Side-chain chemistry at a nanobody interface with GroES

The site considered here on GroES, the bacterial co-chaperonin, poses a problem of mixed chemistry. Its strands and loops set aliphatic side chains among acidic and basic ones, so a binder must cover nonpolar surface while accommodating charges of both signs. All structures and changes in binding described here come from computation, not from laboratory measurement.

The target sequence is: MISKKLTPIGDRVVVKPEPEEQKTKSGIVLPDTAKEKPSEGTVVAVGTGRILDNGQKVPIEVKVGDRVIYSKYGGTEVKIDNEEYIILAERDILATKG

The starting nanobody is: QVQLQESGGGLVQAGGSLRLSCAVSGSISGIVEMDWYRQAPGKQRELVASLALRGGTYYADSVKGRFTITRDNAKNTVYLQMNSLKPEDTAVYYCHALSVTYGGGLGINNYWGQGTQVTVSS

In silico complex, binder last:
Amino acid sequence: MISKKLTPIGDRVVVKPEPEEQKTKSGIVLPDTAKEKPSEGTVVAVGTGRILDNGQKVPIEVKVGDRVIYSKYGGTEVKIDNEEYIILAERDILATKG
Amino acid sequence: QVQLQESGGGLVQAGGSLRLSCAVSGSISGIVEMDWYRQAPGKQRELVASLALRGGTYYADSVKGRFTITRDNAKNTVYLQMNSLKPEDTAVYYCHALSVTYGGGLGINNYWGQGTQVTVSS
């Protein structure tokens, strides 16, 4: 069926998140070392980049098909055809995996 | 449309190896990610391995170090090499593709294969 339209603006990036892992993977609680892992996912759409005050264009450096590690707390979750995606600003993307 | 066909499943003794293949046909230019999922009886389907278009991979903790996802672009085929198999790996394994399209608007599509049974005997 037809997917809904989604076009990120500016420095926005749409990411398909990988599933969140369970908090206790082995059933054993590990104090002080059980930090929440950064989120990761695959870039499915990118905006055209930023336009600076002087008119200069700064293209977005993340590309469709990149796997990224990102901070989920700055993003906006959206549902497209019953699938969860997250819209992030480029600054919330911490690294590409490659 | 993207079409996916898995092969390579079967019965194997614990500690053995199998290689699953997923042949990809159709409109492959929009694919941004290829994945393997599995579903054991009575359990929810889970992501096992993922390969993004530009090379990044993901593996579930239960398979890290034992499974490897790879791609042969010349054959339009994605593989899951499964080593050191355990009875807990018994499941139907599904190939999945995440595709994006442009034109009349951005489309995001999910395609699934029919699945292939992997059975690991103790």
């Amino acid at each position: 069926m037809i997917s809904k339209k989604l076009t990120p603006i500016g420095d926005r990036v749409v990411v398909k998140p990988e599933p969140e892992e369970q908090k206790t993977k082995s059933g054993i609680v590990l104090p002080d070392t059980a930090k929440e892992k950064p989120s990761e996912g695959t870039v499915v759409a990118v905006g055209t980049g930023r336009i600076l005050d002087n008119g200069q264009k700064v293209p977005i450096e993340v590309k469709v098909g990149d796997r990224v590690i990102y901070s989920k707390y700055g993003g906006t979750e959206v549902k497209i055809d019953n699938e969860e995606y997250i819209i992030l600003a480029e600054r919330d993307i911490l690294a590409t995996k490659g | 449309q993207v079409q996916l066909q898995e092969s390579g499943g079967g019965l194997v003794q614990a500690g053995g190896s199998l290689r699953l293949s997923c042949a990809v046909s159709g409109s492959i230019s929009g694919i941004v990610e290829m994945d393997w999922y599995r579903q054991a009886p009575g359990k929810q389907r889970e992501l096992v391995a993922s390969l993004a278009l530009r090379g990044g991979t993901y593996y579930a903790d239960s398979v890290k170090g034992r499974f490897t996802i790879t791609r042969d672009n010349a054959k339009n085929t994605v593989y899951l090499q499964m080593n050191s198999l355990k009875p807990e790996d018994t499941a139907v394994y599904y190939c999945h593709a995440l595709s994006v399209t442009y034109g009349g608007g951005l489309g995001i599509n999910n395609y699934w294969g029919q699945g292939t049974q992997v059975t690991v005997s103790s």

Numbering is sequential along each chain and follows no antibody scheme. Replacements are always in the binder, and each variant is built on the running best and compared with it.

The first variant combines L to S at position 53 in CDR2 with Y to N at 102 and I to V at 108 in CDR3. It is predicted to lower affinity greatly. Originally, L53 rests against target G65, I108 meets target Y85, and Y102 grazes target V44, A45 and V64. The variant has no reliable pose. Each replacement removes nonpolar surface, but their effects cannot be separated here.

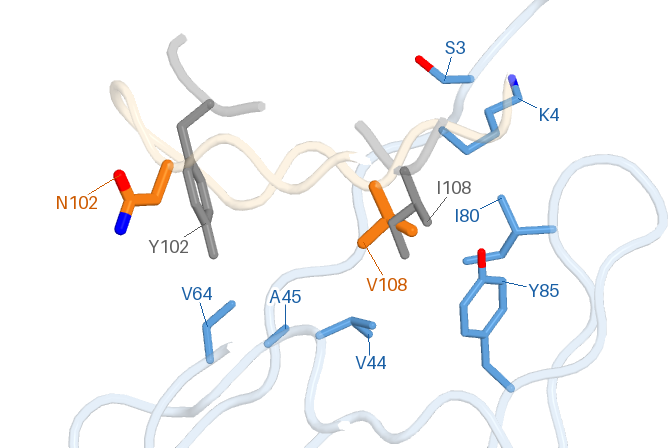
Binder I to V at 108 and Y to N at 102 near target V44, A45 and Y85, with old side chains gray, new ones orange and target residues blue. Throughout, dashed lines are the polar contacts of just the one model drawn; the description keeps to bonds found in a majority of the models.

With Y to S at position 58 in CDR2, and G to T at 107 and I to V at 108 in CDR3, predicted binding is better. S58 hydrogen-bonds to target E18 where the tyrosine lay against it, and a small hydroxyl plausibly suits this carboxylate. V108 still meets target Y85, while T107 only brushes target K5. Elsewhere, binder Y102 settles against target A45 and binder E33 no longer lies near the like-charged target E18, although binder G56 loses its backbone bond to target R67 and binder L98 leaves target V44. All three replacements are carried forward.

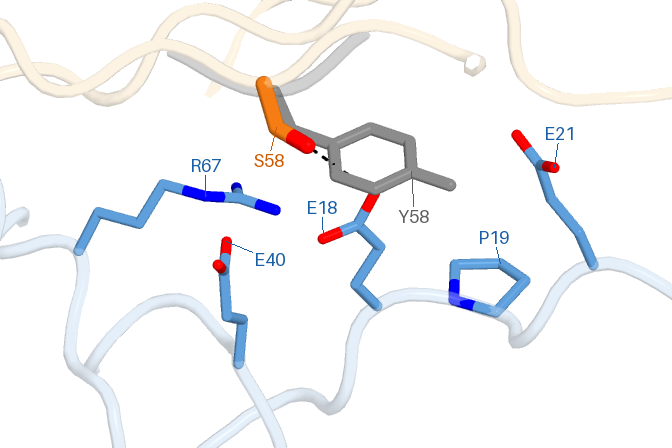
Binder Y to S at 58 near target E18, E40 and R67.

Given R to I at position 54 and G to Y at 55 in CDR2, with G to V at 105 in CDR3, the binder will likely bind far worse. R54 lies along target K63, G65 and D66, with a backbone hydrogen bond to G65 and a salt bridge to D66. No dependable pose emerges. Isoleucine cannot form that bridge, and replacing two glycines may also strain the loops.

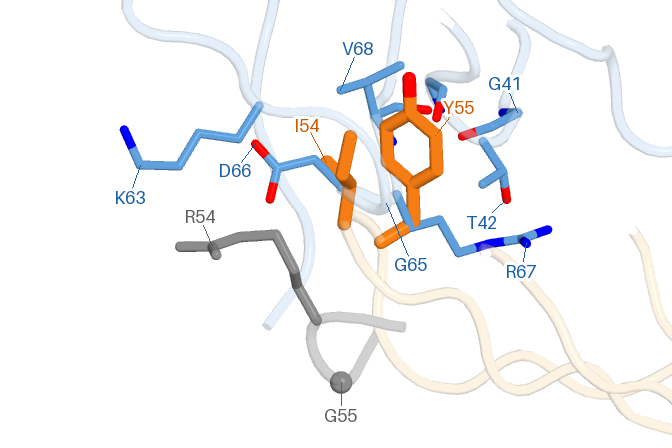
Binder R to I at 54 and G to Y at 55, laid onto the earlier design's pose, near target K63, G65 and D66.

If I to T at position 28 in CDR1 is made with T to D at 101 and Y to N at 102 in CDR3, the binder is expected to bind better. Positions 28 and 101 have no steady target contact before or after. N102 retains the tyrosine's hydrogen bond to the backbone of target V44 but gives up its contact with A45. The contacts do not explain the gain. All three are kept, and with N102 and V108 now tolerated, suspicion in the first variant falls on S53.

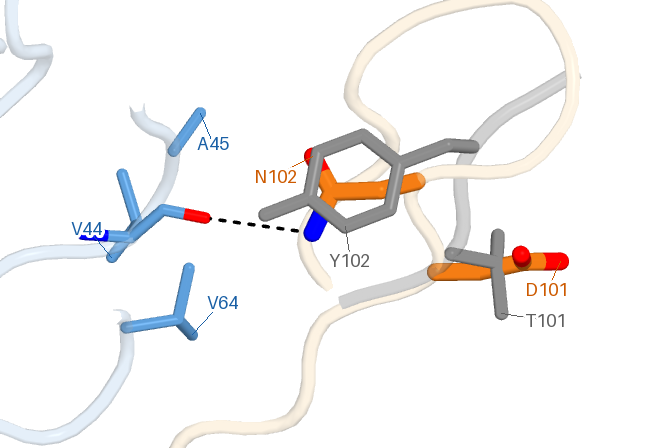
Binder Y to N at 102 and T to D at 101 near target V44, A45 and V64.

The variant with T to R at position 57 in CDR2 and G to A at 103 in CDR3 is predicted to enhance affinity. R57 preserves the backbone hydrogen bond to target K97, and A103 lightly touches target K5 where glycine had no stable contact. Alanine may stiffen the loop, but so small a contact change leaves the cause open. Both join the running best.

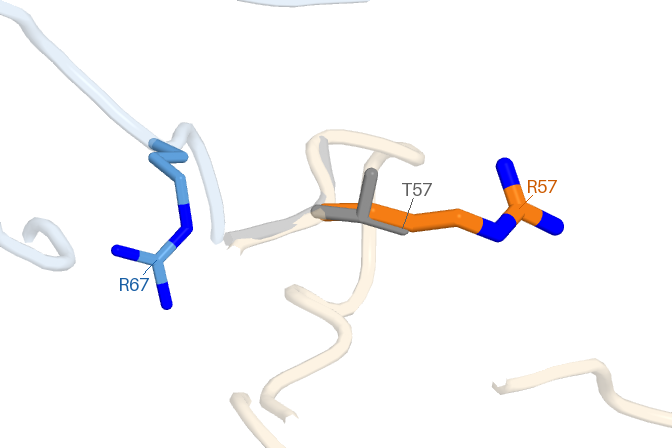
Binder T to R at 57 near target R67.

For Y to F at position 59 in CDR2, with L to P at 98 and L to H at 106 in CDR3, modelled binding is far weaker. Y59 only skims target E21, but L98 rests on target K16, and L106 covers target V14, V44 and A45 while bonding backbone to backbone with L6. The variant cannot be placed reliably. Histidine may be too polar for this patch, and proline could distort the base of CDR3.

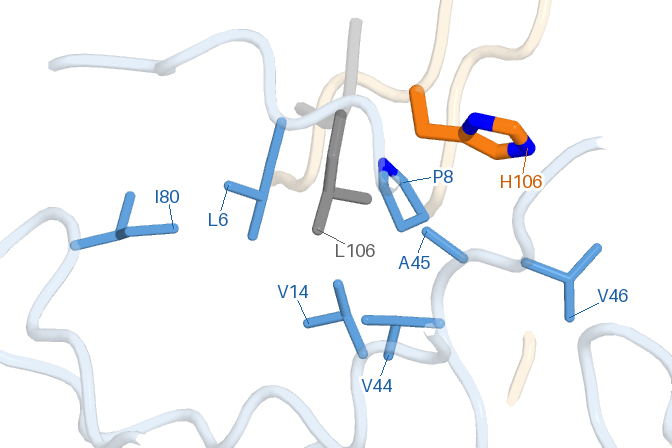
Binder L to H at 106 near target L6, V14, V44 and A45.

Receiving G to L at position 55 and G to A at 56, the binder will likely bind much more weakly. These CDR2 glycines make only glancing contact, G55 with target G98 and G56 with target R67, K97 and G98. No credible pose remains, which suggests that the turn needs at least one glycine, for flexibility or for clearance.

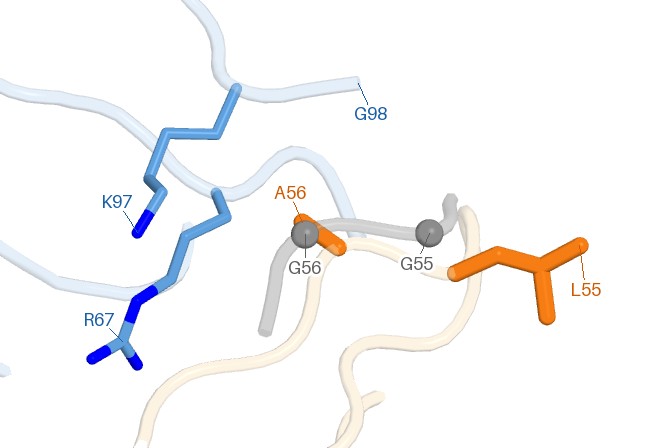
Binder G to A at 56 and G to L at 55 near target R67, K97 and G98.

If N to M at position 102 and T to Q at 107 are made in CDR3, binding is expected to fall sharply. M102 lies against target A45 but loses the hydrogen bond to the backbone of target V44, for which a thioether is a poor partner. Q107 brushes target K5 as threonine did. The lost bond is the visible difference, though not necessarily the whole cause.

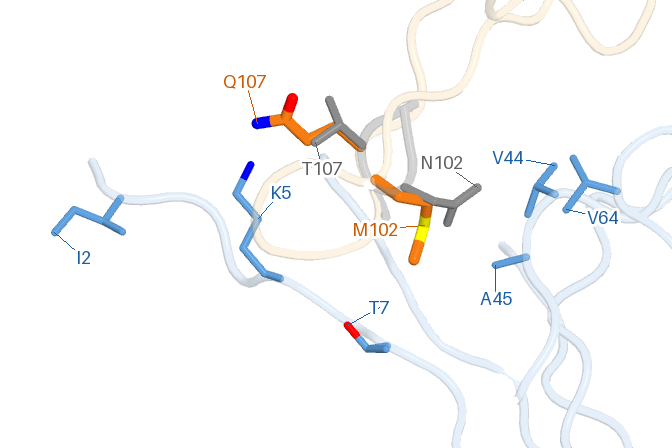
Binder N to M at 102 and T to Q at 107 near target K5, V44 and A45.

The variant with E to L at position 33 in CDR1, R to T at 57 and L to F at 106 is predicted to lower affinity greatly. L33 still touches target T42 but forfeits both the hydrogen bond to it and the salt bridge to target R67. T57 keeps the backbone bond to target K97, and F106 extends its packing to target L6 and I80. Binder G56 regains its bond to target R67, while binder V32 leaves target T42 and G65, and binder N102 loses its bond. Broader nonpolar contact apparently cannot offset these losses.

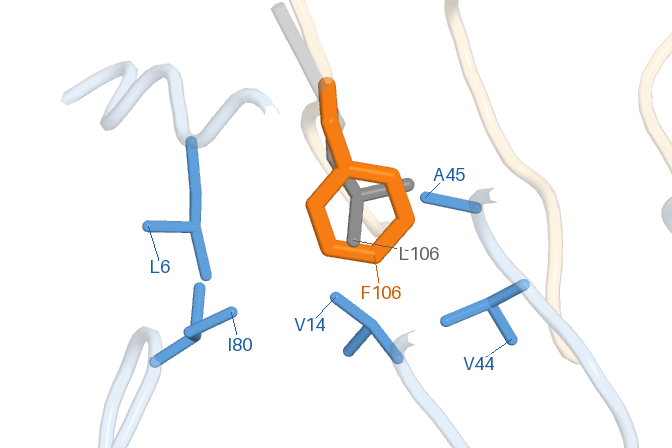
Binder L to F at 106 near target L6, V14, V44, A45 and I80.

With V to I at position 32 in CDR1, S to D at 58 and V to L at 100 in CDR3, predicted binding is far worse. V32 fits against target T42 and G65, and V100 against target V44, so larger side chains may crowd them. Aspartate would also put negative charge where serine bonds to target E18. Without a trustworthy pose, both explanations remain inferences.

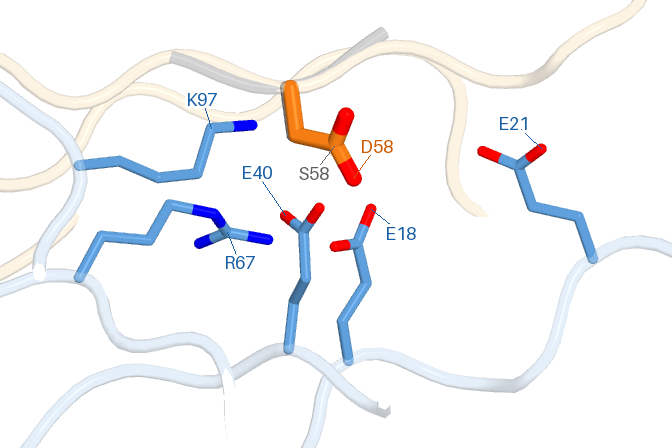
Binder S to D at 58 near target E18, E40 and R67.

Given V to H at position 32, with S to D at 50 and R to E at 57 in CDR2, the binder will likely bind far less well. Its placement becomes uncertain. Histidine may not fit valine's space by target T42 and G65. S50 hydrogen-bonds to target R67, and although aspartate could pair with that arginine, two added acids might be repelled by target E18 and E40.

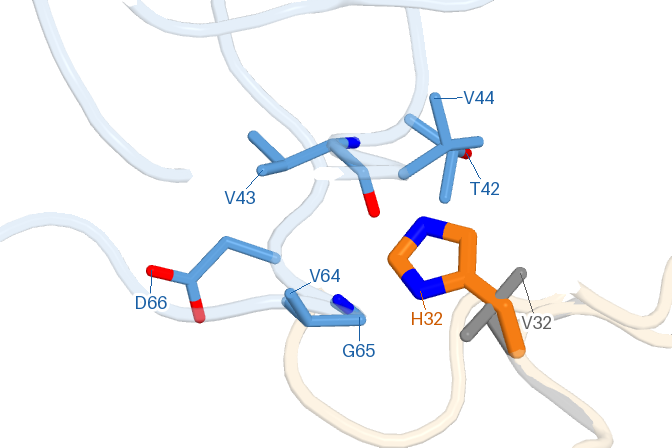
Binder V to H at 32, laid onto the earlier design's pose, near target T42 and G65.

If R to K at position 54 and N to M at 102 are made, the binder is expected to bind worse. K54 keeps the backbone bond to target G65 and still touches D66, but loses the salt bridge and no longer meets the like-charged K63. Positive charge alone thus seems insufficient to reproduce arginine's pairing. M102 again trades its hydrogen bond for contact with target A45, and a new bond from binder T107 to target K5 does not make up the difference.

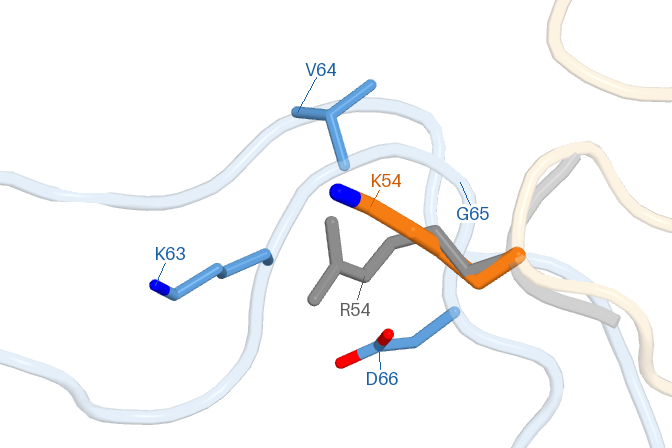
Binder R to K at 54 near target K63, G65 and D66.

The variant with L to S at position 53, S to Y at 58 and N to L at 102 is predicted to lower affinity severely. No convincing pose is found. The replacements shrink the side chain covering target G65, restore the bulky ring beside target E18, and remove the amide suited to the backbone of target V44. Any of these could contribute.

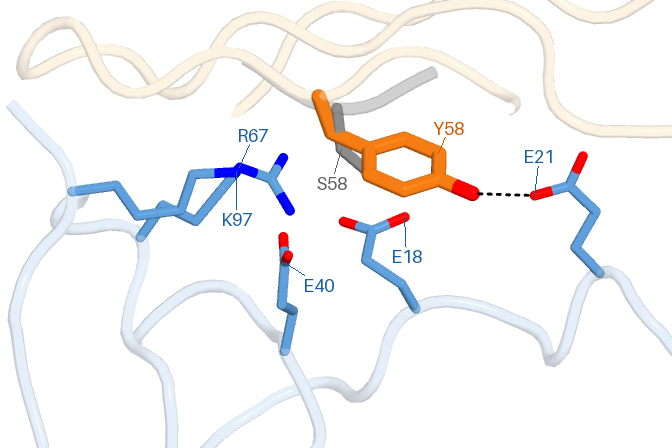
Binder S to Y at 58 near target E18, E40 and R67.

For G to D at position 56 and G to S at 105, modelled binding is much poorer. G56 sits at the edge of target R67, K97 and G98, and G105 skims target K5, L6 and T7. The pose becomes unreliable even though aspartate would seem to complement the basic residues, so backbone shape may matter more here than charge.

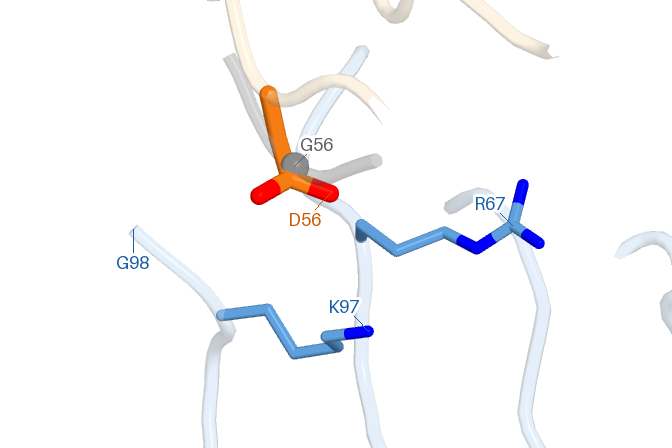
Binder G to D at 56 near target R67, K97 and G98.

With G to Y at position 55 and V to Y at 100, the binder will likely bind far worse. Large rings replace a glycine beside target G98 and a compact side chain on target V44. Crowding is plausible at either site, but no reliable pose is available to show it.

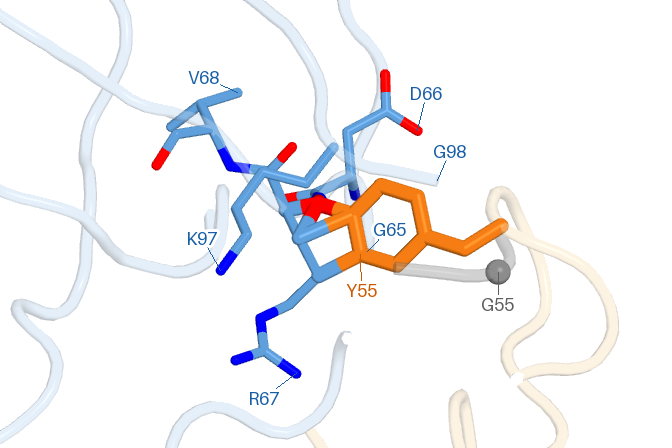
Binder G to Y at 55 near target D66, R67 and G98.

If R to G at position 54, S to T at 58 and V to A at 100 are made, a large loss of binding is expected. G54 retains only the backbone bond to target G65, and A100 still touches target V44. T58 leans on target E18 and hydrogen-bonds instead to target E40, R67 and K97. These additional bonds do not rescue the variant, perhaps because arginine's packing and salt bridge are worth more.

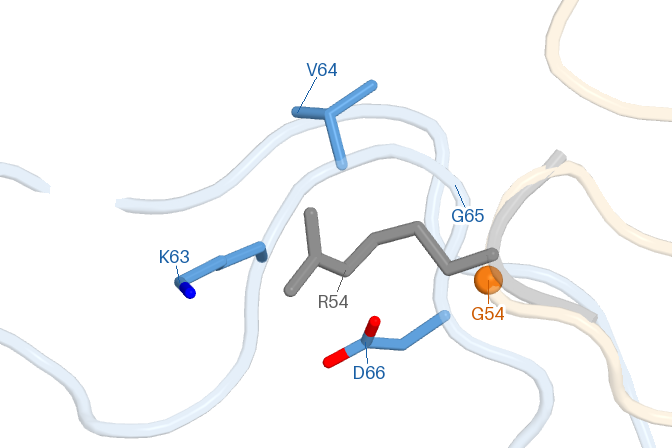
Binder R to G at 54 near target K63, G65 and D66.

The variant with L to R at position 53 and A to G at 103 is predicted to lower affinity markedly. R53 bonds to the backbone of target V64 but abandons leucine's contact with G65, and G103 no longer reaches target K5. Binder L106 gains packing with target L6, while binder N102 loses its hydrogen bond. As with serine, the result is consistent with a nonpolar preference at 53.

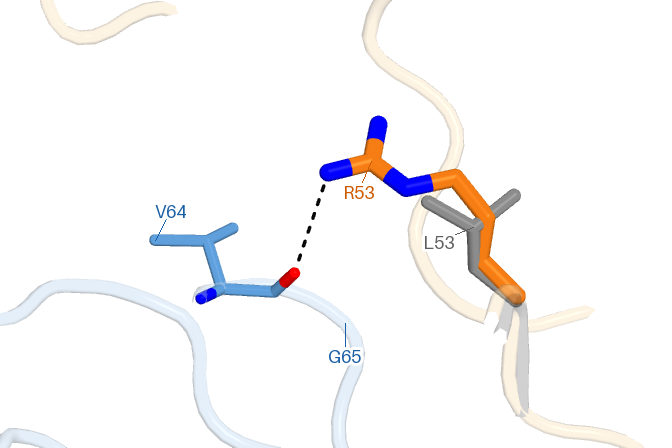
Binder L to R at 53 near target V64 and G65.

For G to S at position 56 and S to D at 58, predicted binding is far weaker. The variant has no secure pose. It adds a side chain to the CDR2 turn and sets a carboxylate beside target E18, so strain and repulsion are both possible.

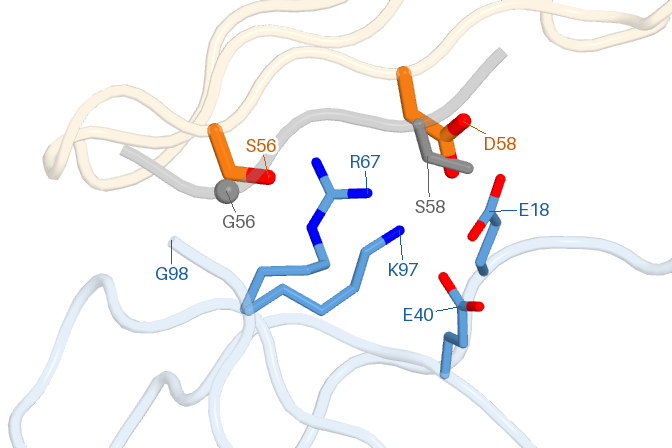
Binder S to D at 58 and G to S at 56 near target E18, R67 and K97.

Given E to R at position 33, N to Q at 102 and L to P at 106, the binder will likely bind much worse. The pose shifts. R33 bonds to target T42 and the backbone of K16 but cannot bridge to R67, whose charge it shares. Q102 exchanges the bond to target V44 for contact with V64. P106, lacking an amide hydrogen, loses the backbone bond to target L6 and packs only against A45. Binder L53 leaves target G65, and new packing by binder L98 and V100 does not appear to compensate.

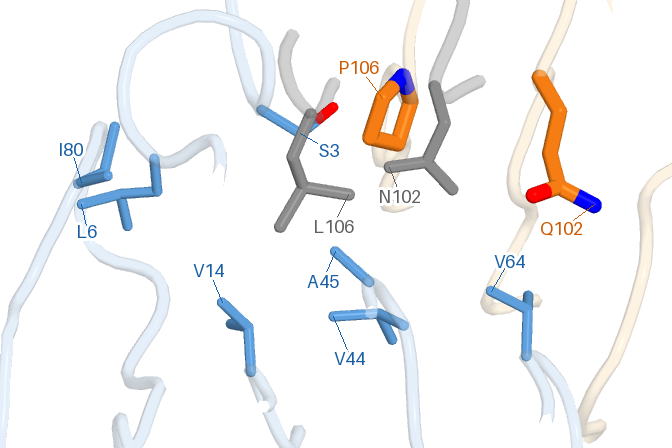
Binder L to P at 106 and N to Q at 102 near target L6, V44, A45 and V64.

The overall best is the design completed by T to R at 57 and G to A at 103, which also carries T28, S58, D101, N102, T107 and V108. It is predicted to bind far better than the starting nanobody, with a confidently modelled interface.

Its sequence is: QVQLQESGGGLVQAGGSLRLSCAVSGSTSGIVEMDWYRQAPGKQRELVASLALRGGRSYADSVKGRFTITRDNAKNTVYLQMNSLKPEDTAVYYCHALSVDNAGGLTVNNYWGQGTQVTVSS

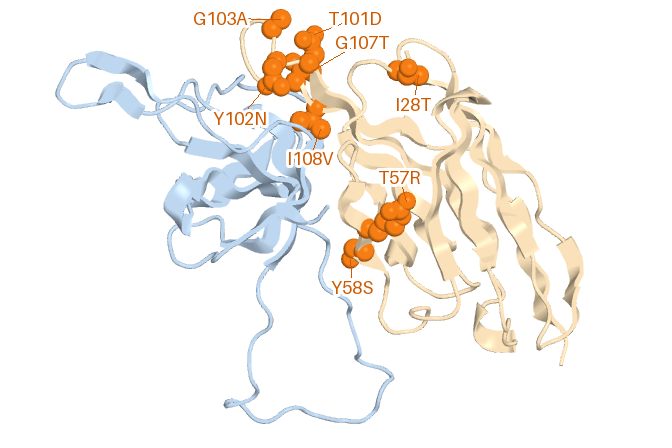
The final complex, with the target pale blue, the binder pale orange and side chains that differ from the start as orange spheres.

Because replacements always come in groups, individual preferences remain inferences. On the charged part of this target, the predictions favor glutamate at binder position 33 for target T42 and R67, arginine at 54 for target D66, and serine at 50 and 58 for target R67 and E18. Backbone bonds from binder 54, 57 and 106 to target G65, K97 and L6 support the interface, as does a polar side chain at 102, preferably asparagine, that reaches the backbone of target V44.

For packing, the predictions favor valine at binder positions 32, 100 and 108, against target T42, V44 and Y85 respectively, and leucine at 53, 98 and 106, against target G65, K16 and the patch formed by V14, V44 and A45. They disfavor replacing the binder's glycines at 55, 56 and 105, placing an acid at 58, putting proline at 98 or 106, and giving up either the salt bridge to target D66 or that to R67 for added contact elsewhere.